# Nanobody substitutions against a YdhG-like domain-containing protein

The target is a YdhG-like domain-containing protein from the Terrabacteria group.

Target sequence: MTDRPPTDRAEATARIDAILAALPDDQQAALRSLRELVAATAPEAEEAISYGVPAFRYHGRSLVGYAGAKAHCSFFPMSGSILDGHREALKAFDMAKGTVRFTPARPLPGDVVIAIVRERMAEIDAARR

Starting nanobody, numbered sequentially along the chain: QVQLQESGGGLVQPGGSLRLSCAASGFTLEDGLAYWVRQAPEKGLEWVSTIVGPEGDTYYKDSVKGRFTVSRDNAKNTLYLQMNSLKPEDAAQYYCATFPFYDPSGPYYRGQGTQVTVSS

A model of the two together, with the target as the first chain:
Amino acid sequence: MTDRPPTDRAEATARIDAILAALPDDQQAALRSLRELVAATAPEAEEAISYGVPAFRYHGRSLVGYAGAKAHCSFFPMSGSILDGHREALKAFDMAKGTVRFTPARPLPGDVVIAIVRERMAEIDAARR
Amino acid sequence: QVQLQESGGGLVQPGGSLRLSCAASGFTLEDGLAYWVRQAPEKGLEWVSTIVGPEGDTYYKDSVKGRFTVSRDNAKNTLYLQMNSLKPEDAAQYYCATFPFYDPSGPYYRGQGTQVTVSS
């Protein structure tokens, strides 16, 4: 028996579209913009749903995730350490060890998102060696 | 050493309620991602609900949304699943699990499970 539930990749793009379409219009627009930026940064990544959370996977591992919640949007770098290197750039945002929160009125800086995605890709590439 | 111990399962009639608990030691649940999965006989593991980070953002499988509530008591380092309006299809062995430091590629821990039986 596998020790963890499988990542759900079946029809993931369509299912994520449906999840986002059910959100308030402003959250939906903000998360679609984030999703597009991640896809452009990591074109070889595939979409999936990881433990209820829309995500990208890169070389069989979780790259980043994102979600809408009642009062905010969340971005999950899928790493316990990457956000530490971005504390100054993200000082205006609510951060935890593996989560940064934003709103449609204050989206994450695009250059920081790009950097986080590339750092996570590098972590995955290093672990594969 | 991380340990998880589930409790609170039992036999309930359809429409009834149960509250599952998961006591954690060796890791602070609010530092990571904690979740409930279930497994019915001859079925694979099915994700049910997730709670993430210090603020406790929650996520649910569509079929349990509105009936189940995941929560966490940080002082007791304990995860809960309140299950209302139980249906026969909810019968399963329920497990809690965690990824420390919110790293799904890293180590993960699961308890021994607790049985939920729903019968008329």
């Amino acid at each position: 028996m596998t020790d963890r539930p499988p990542t759900d990749r079946a029809e993931a793009t369509a299912r994520i579209d449906a999840i986002l379409a059910a959100l308030p219009d402003d959250q939906q627009a903000a998360l679609r913009s984030l999703r597009e930026l991640v896809a452009a940064t990591a074109p070889e990544a595939e979409e999936a749903i990881s433990y209820g959370v829309p995500a990208f996977r890169y070389h069989g591992r979780s790259l980043v995730g994102y979600a809408g919640a009642k009062a905010h949007c969340s971005f999950f770098p899928m790493s316990g350490s990457i956000l530490d290197g971005h504390r100054e750039a993200l000082k205006a945002f609510d951060m935890a060890k593996g989560t940064v929160r934003f709103t449609p009125a204050r989206p994450l800086p695009g250059d920081v998102v790009i950097a986080i995605v590339r750092e996570r890709m590098a972590e995955i590439d290093a672990a594969r060696r | 050493q991380v340990q998880l111990q589930e409790s609170g399962g039992g036999l309930v009639q359809p429409g009834g309620s149960l509250r599952l608990s998961c006591a954690a030691s060796g890791f602070t649940l609010e530092d990571g991602l904690a979740y409930w999965v279930r497994q019915a006989p001859e079925k694979g593991l099915e994700w049910v609900s997730t709670i993430v980070g210090p603020e406790g953002d929650t996520y649910y499988k569509d079929s349990v949304k509105g009936r189940f509530t995941v929560s966490r008591d940080n002082a007791k380092n304990t995860l809960y699943l309140q299950m209302n309006s139980l249906k026969p299809e909810d019968a399963a062995q329920y497990y809690c699990a965690t990824f420390p430091f919110y790293d799904p590629s890293g180590p993960y821990y699961r308890g021994q499970g607790t049985q939920v039986t729903v019968s008329s």

All structures and binding effects here are computed, so read each as a prediction rather than a measurement.

## E55S

Q: With E55S in its CDR2, does the binder hold the target better or worse than the starting design does?

A: Worse, by prediction. E55 lies against target R101 and forms a salt bridge with it. Serine is short and uncharged, so losing that pairing is a plausible cause, but the candidate yields no reliable bound structure to check. The starting design remains the parent sequence.

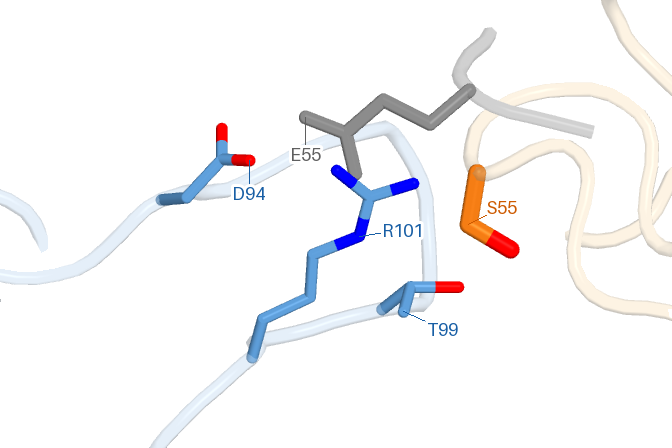
E55S near target D94, T99 and R101, with the old side chain gray, the new one orange and target residues blue. Dashes in these pictures mark polar contacts in a single prediction; the discussion ignores those that don't recur across predictions.

## Y102D

Q: Imagine a candidate that differs from the parent sequence only by Y102D, in CDR3. How would its affinity compare?

A: Predicted affinity is comparable. Y102 rests on target G98, whereas D102 forms a salt bridge with target K97. The binder shifts, bringing its F99, F101 and P104 against target M78, T99 and E123, respectively. These gains may offset the missing ring. The substitution is not kept.

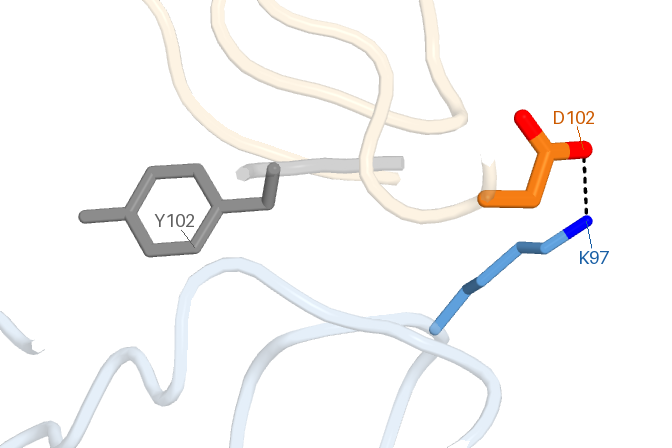
Y102D beside target K97, with the old binder laid onto the new pose.

## Y102H

Q: True or false: Y102H strengthens binding.

A: False; predicted binding gets weaker. Histidine gives up the contact with target G98 and only grazes target G80, although a shift brings binder F99 against target M78. It seems to supply neither tyrosine's packing nor a compensating interaction. Y102 stays.

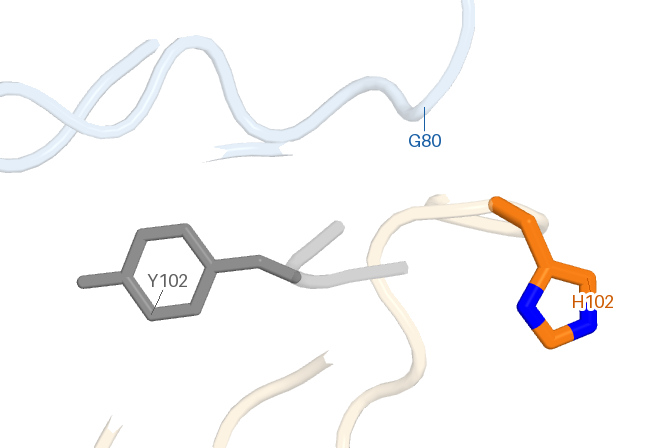
Y102H beside target G80, with the old binder laid onto the new pose.

## F99H and Y102D

Q: Choose one label for the CDR3 pair F99H and Y102D: beneficial, detrimental or neutral.

A: Neutral, as modelled. Binder F99 only brushes target R4 and Y51, and H99 still brushes Y51, so there may be little to lose. D102 leaves target G98 and sits loosely near target M78, S79 and G80, this time without a salt bridge. The contacts do not explain why that costs so little. Neither substitution is kept.

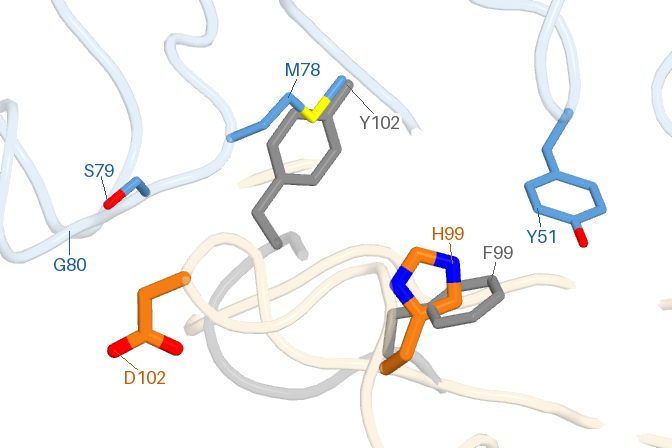
F99H and Y102D near target Y51, M78, S79 and G80, with the old binder overlaid on the new pose.

## G106K

Q: Estimate whether G106K, in CDR3, improves, impairs or maintains binding.

A: It is predicted to impair binding. The backbone of G106 hydrogen-bonds to target R4, and a lysine here might repel that arginine. No dependable bound structure emerges to test the idea. G106 stays.

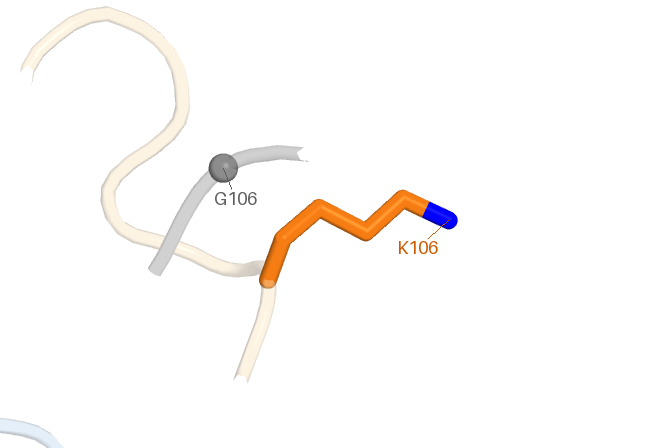
G106K, with no target residue close enough to be drawn.

## P104E

Q: Explain briefly how P104E, in CDR3, changes binding.

A: It boosts predicted binding. P104 makes only glancing contact with target M78. E104 forms a salt bridge with target R120, hydrogen-bonds to target Y51 and S62, and uses its backbone to bond with target R4 and the backbone of M78. Neighbouring binder D103 also settles against target S79 and G80.

The acid appears to suit this polar, arginine-bearing surface, and replacing proline also frees a backbone NH for hydrogen bonding. P104E joins the parent sequence.

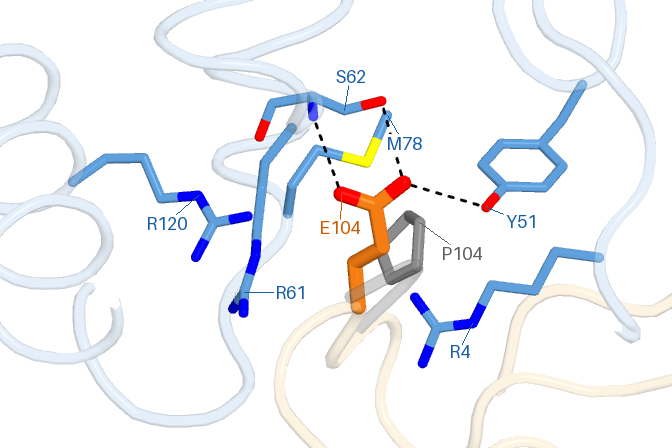
P104E among target R4, Y51, R61, S62, M78 and R120.

## Y102D alongside E104

Q: Does Y102D give better or worse binding than the parent sequence, which now carries E104?

A: Worse, according to the prediction. In this parent, Y102 lies against target F76 and G98 and shares a backbone hydrogen bond with target S79. With D102 the binder adopts a different pose, and the aspartate scarcely reaches target R61. A previously neutral substitution probably costs more because tyrosine now does more. Y102 stays.

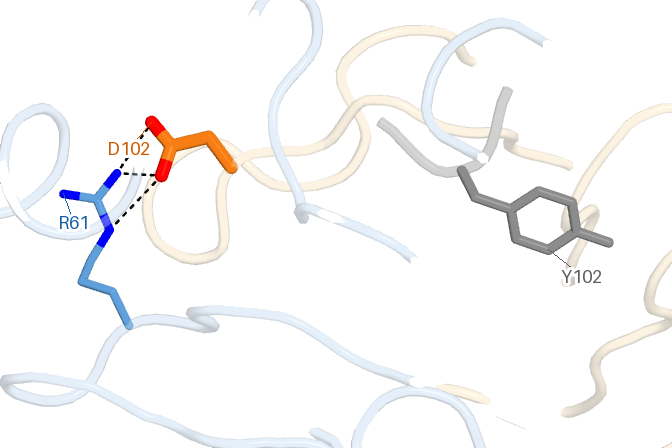
Y102D near target R61, with the old binder laid onto the new pose.

## S105Y

Q: Imagine changing the parent sequence only by S105Y, in CDR3. How would affinity compare?

A: Computed affinity is lower. S105 hydrogen-bonds to target R120, while tyrosine instead leans on target R61 and A127. Binder Y102 gains target K97 but loses F76, and binder D103 leaves target S79 and G80. The bulky ring seems to cost more than its new packing repays, so S105 stays.

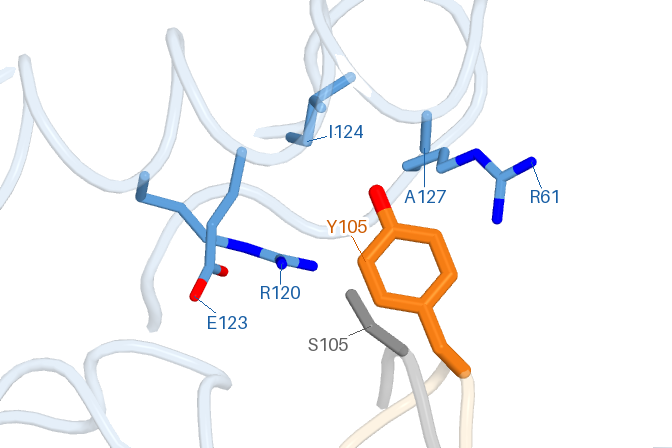
S105Y near target R61, R120, E123, I124 and A127.

## Y108D

Q: True or false: Y108D, in CDR3, strengthens binding.

A: False; modelled binding weakens. Y108 lies along target D3, R4 and P5 and hydrogen-bonds to the D3 backbone. Aspartate trades these for a hydrogen bond to target Y51. As the pose shifts, binder F99 gains target M78, but binder Y102 loses target F76 and G98, and binder D103 loses target S79. In this parent sequence the losses apparently dominate, and Y108 stays.

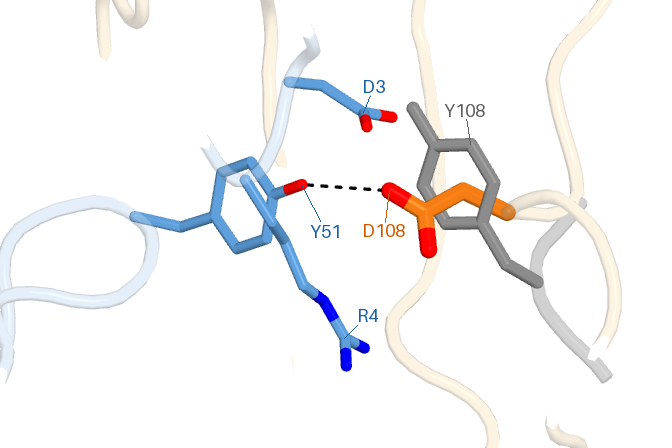
Y108D near target D3, R4 and Y51, with the old binder overlaid on the new pose.

## F99H and Y102D alongside E104

Q: With binder E104 present, is the pair F99H and Y102D beneficial, detrimental or neutral?

A: Detrimental, by prediction. H99 preserves the packing of F99 against target Y51, but D102 loses tyrosine's hold on target F76, G98 and the S79 backbone. Binder F101 moves from target K97 to F76, M78 and G98, while binder D103 leaves target S79 and G80. Y102D alone also ranks below this parent sequence, so it may be enough to explain the result. Neither is kept.

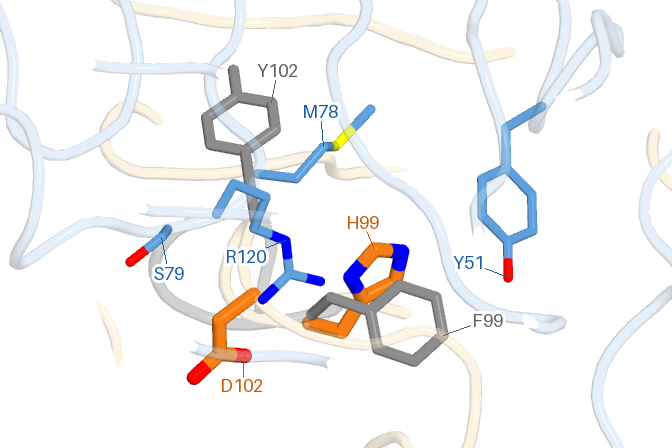
F99H and Y102D near target Y51, M78, S79 and R120, with the old binder laid onto the new pose.

## L33F

Q: Estimate whether L33F, in CDR1, improves, impairs or maintains binding.

A: It is expected to improve binding. L33 contacts target Y51, and phenylalanine keeps that contact while reaching target V53, F76 and M78. Its broad ring plausibly covers this hydrophobic patch more fully. Binder E104 also gains a salt bridge with target R4 and packing against M78, though it loses a hydrogen bond to target S62. L33F joins P104E in the parent sequence.

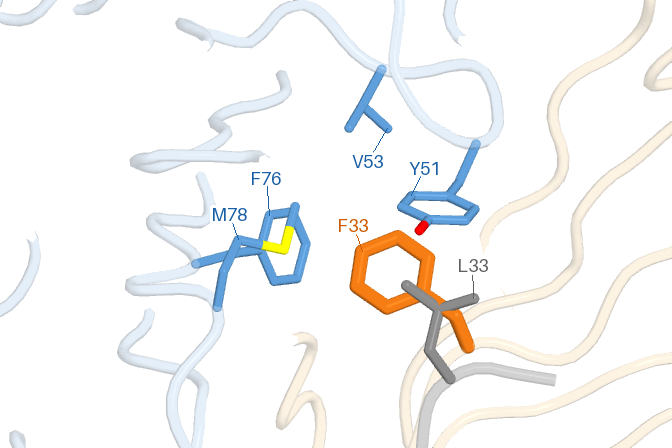
L33F beside target Y51, V53, F76 and M78.

## Y59Q

Q: How does Y59Q, in CDR2, change binding?

A: It erodes predicted binding. Y59 covers target G52, V53 and A67, whereas glutamine only skims target Y51 and G52. Binder V52 also loses target F76, and binder E104 no longer packs against target M78. A flat ring probably fits these small nonpolar residues better than a flexible amide does. Y59 stays.

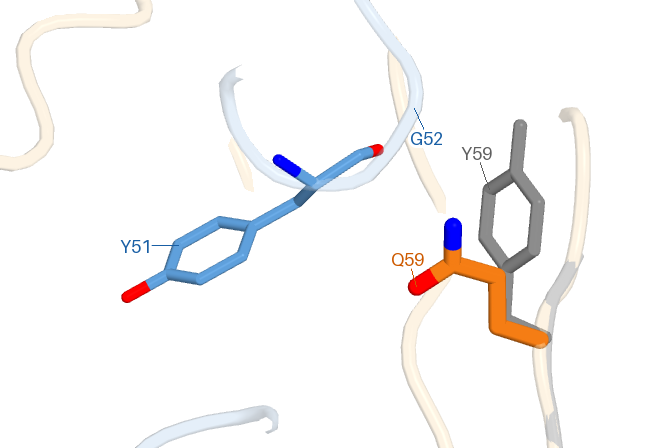
Y59Q near target Y51 and G52, with the old binder overlaid on the new pose.

## G106E

Q: Does the candidate carrying G106E bind the target better or worse than the parent sequence?

A: Neither; predicted binding looks about equal. The backbone hydrogen bond to target R4 survives. Binder L45 gains target P5 and binder E104 regains its bond to target S62, but E104 loses packing on target M78, and both it and binder S105 lose their bonds to target R120.

Tolerance of glutamate suggests that lysine's trouble here is more charge than size. G106E is not kept.

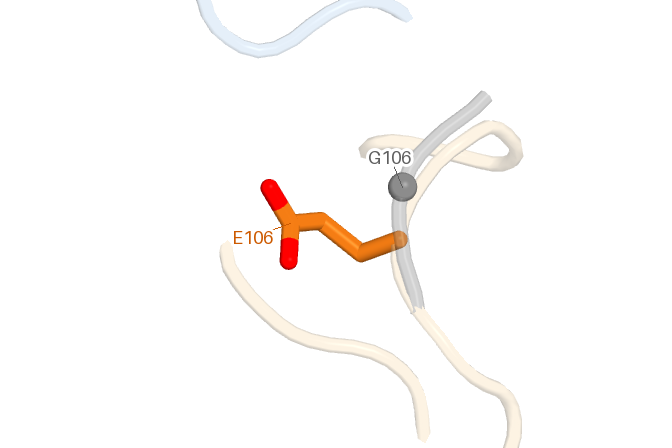
G106E, with no target residue near enough to be drawn.

## F99A and Y108W

Q: Imagine a candidate that adds only F99A and Y108W to the parent sequence. How would its affinity compare?

A: Predicted affinity is lower. W108 reproduces tyrosine's contacts with target D3, R4 and P5. A99 still meets target Y51 but no longer reaches M78, and binder E104 also stops packing against that methionine. Poorer coverage of target M78 is a possible cause, though neither substitution is tested alone. Both are dropped.

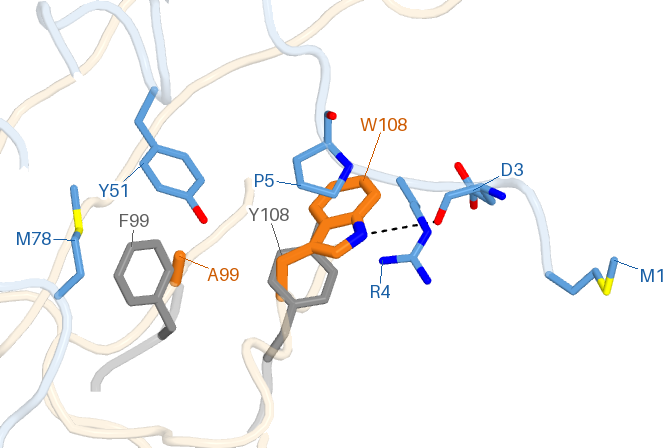
F99A and Y108W near target D3, R4, P5, Y51 and M78.

## Y102P and G106V

Q: True or false: Y102P together with G106V strengthens binding.

A: False; computed binding gets weaker. P102 touches target M78 but gives up target F76, G98 and T99, along with the backbone bond to target S79. V106 loses the backbone bond to target R4. Binder F33 leaves target M78, and binder E104 trades bonds with target R4 and M78 for others with target R57 and S62.

Adding proline and removing glycine both restrict the backbone, so either could be distorting CDR3. Neither is kept.

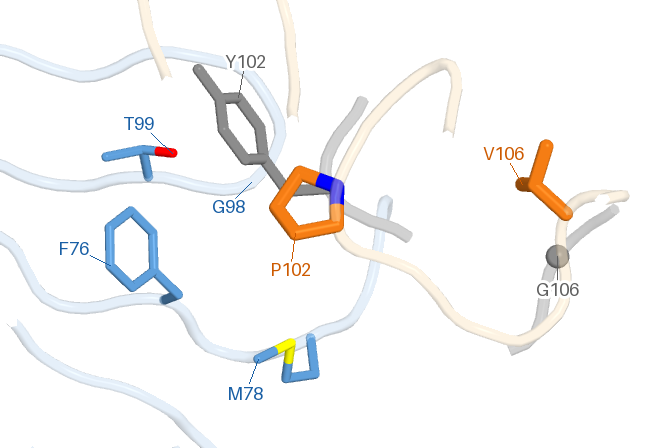
Y102P and G106V with target F76, M78, G98 and T99.

## E104P and Y108D

Q: Choose one label for E104P combined with Y108D: beneficial, detrimental or neutral.

A: Beneficial, and by a large predicted margin. E104 gives up an extensive network, including salt bridges with target R4, R61 and R120. The restored proline rests on target S79 and hydrogen-bonds through its backbone to target R120. D108 leaves target D3 and P5, lies against target R4 and Y51, and hydrogen-bonds to the latter.

The pose shifts, giving binder D31 a salt bridge with target K97 and bringing binder T50 against target Y51. Binder Y102 leaves target F76, S79 and G98.

In earlier parents lacking F33, Y108D alone ranks worse and P104 ranks below E104, so these effects appear to depend on context. Perhaps an acid at either 104 or 108 suits the area around target R4 and Y51, while acids at both compete. No candidate separates the substitutions in this parent sequence, and both are carried forward.

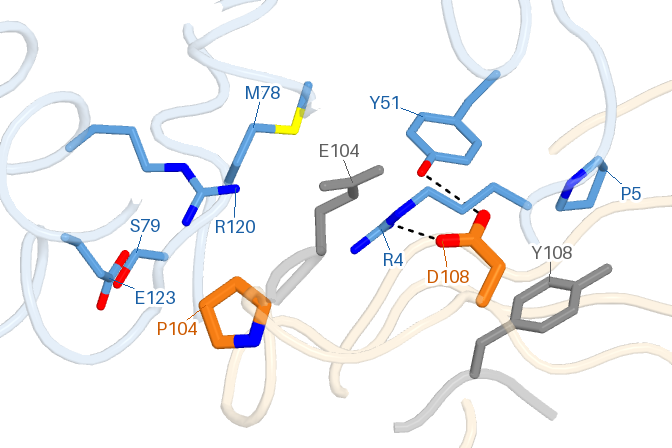
E104P and Y108D among target R4, P5, Y51, M78, S79, R120 and E123.

## D108W

Q: Estimate whether D108W improves, impairs or maintains binding.

A: It is predicted to impair binding greatly. Tryptophan rests on target R4 and P5 but loses aspartate's packing and hydrogen bond with target Y51. The binder shifts, and its framework residues L45 and W47 gain contacts near the target's N-terminus. Meanwhile, binder D31 loses its salt bridge with target K97 and binder F33 loses target Y51. The large ring seems incompatible with the pose that aspartate allows. D108 stays.

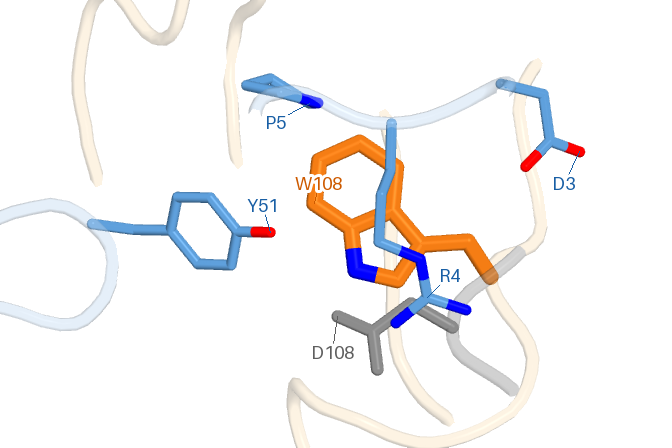
D108W near target D3, R4, P5 and Y51.

## L33F and Y108D in the whole complex

The best design overall comes from the E104P and Y108D candidate. Because position 104 returns to proline, it differs from the start only by L33F and Y108D. Its predicted binding is far better than the start's, and its interface is modelled with confidence.

Final sequence: QVQLQESGGGLVQPGGSLRLSCAASGFTLEDGFAYWVRQAPEKGLEWVSTIVGPEGDTYYKDSVKGRFTVSRDNAKNTLYLQMNSLKPEDAAQYYCATFPFYDPSGPDYRGQGTQVTVSS

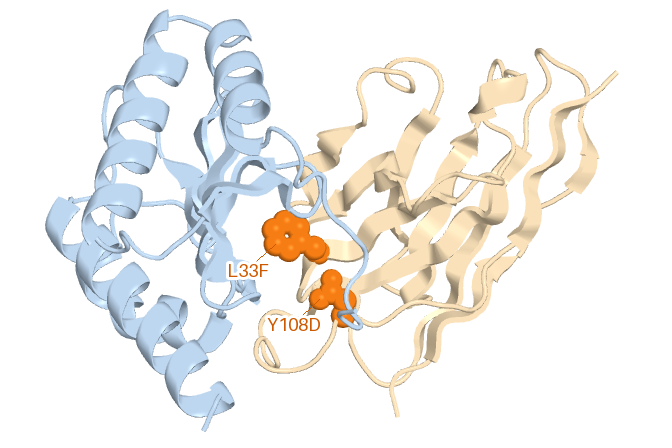
The final complex, with the target pale blue, the binder pale orange and side chains that differ from the start as orange spheres.

## What this target wants from a binder

The predictions favor aromatic coverage of the target's hydrophobic surface. Binder F33 spans target Y51, F76 and M78, binder Y59 covers target V53 and A67, and binder F99 adds packing on target Y51 and M78. Binder Y35, W47 and T50 also surround target Y51, though no candidate varies them.

Around this patch, they favor well-placed acids. Binder E55 packs against target R101, while the untested binder D57 and D31 form salt bridges with target R101 and K97, respectively. Binder D108 meets target R4 and Y51, and is favored in the company of binder F33 and P104.

Elsewhere in CDR3, they favor keeping Y102, which in the final design hydrogen-bonds to target D84, and the small polar S105. Binder position 106 accepts glycine or glutamate.

They disfavor serine at binder position 55, glutamine at 59, histidine at 102, tyrosine at 105, lysine at 106 and, most strongly, tryptophan in place of D108. Above all, the predictions favor choosing CDR3 residues as a set, since the same substitution can fare differently when its neighbours change.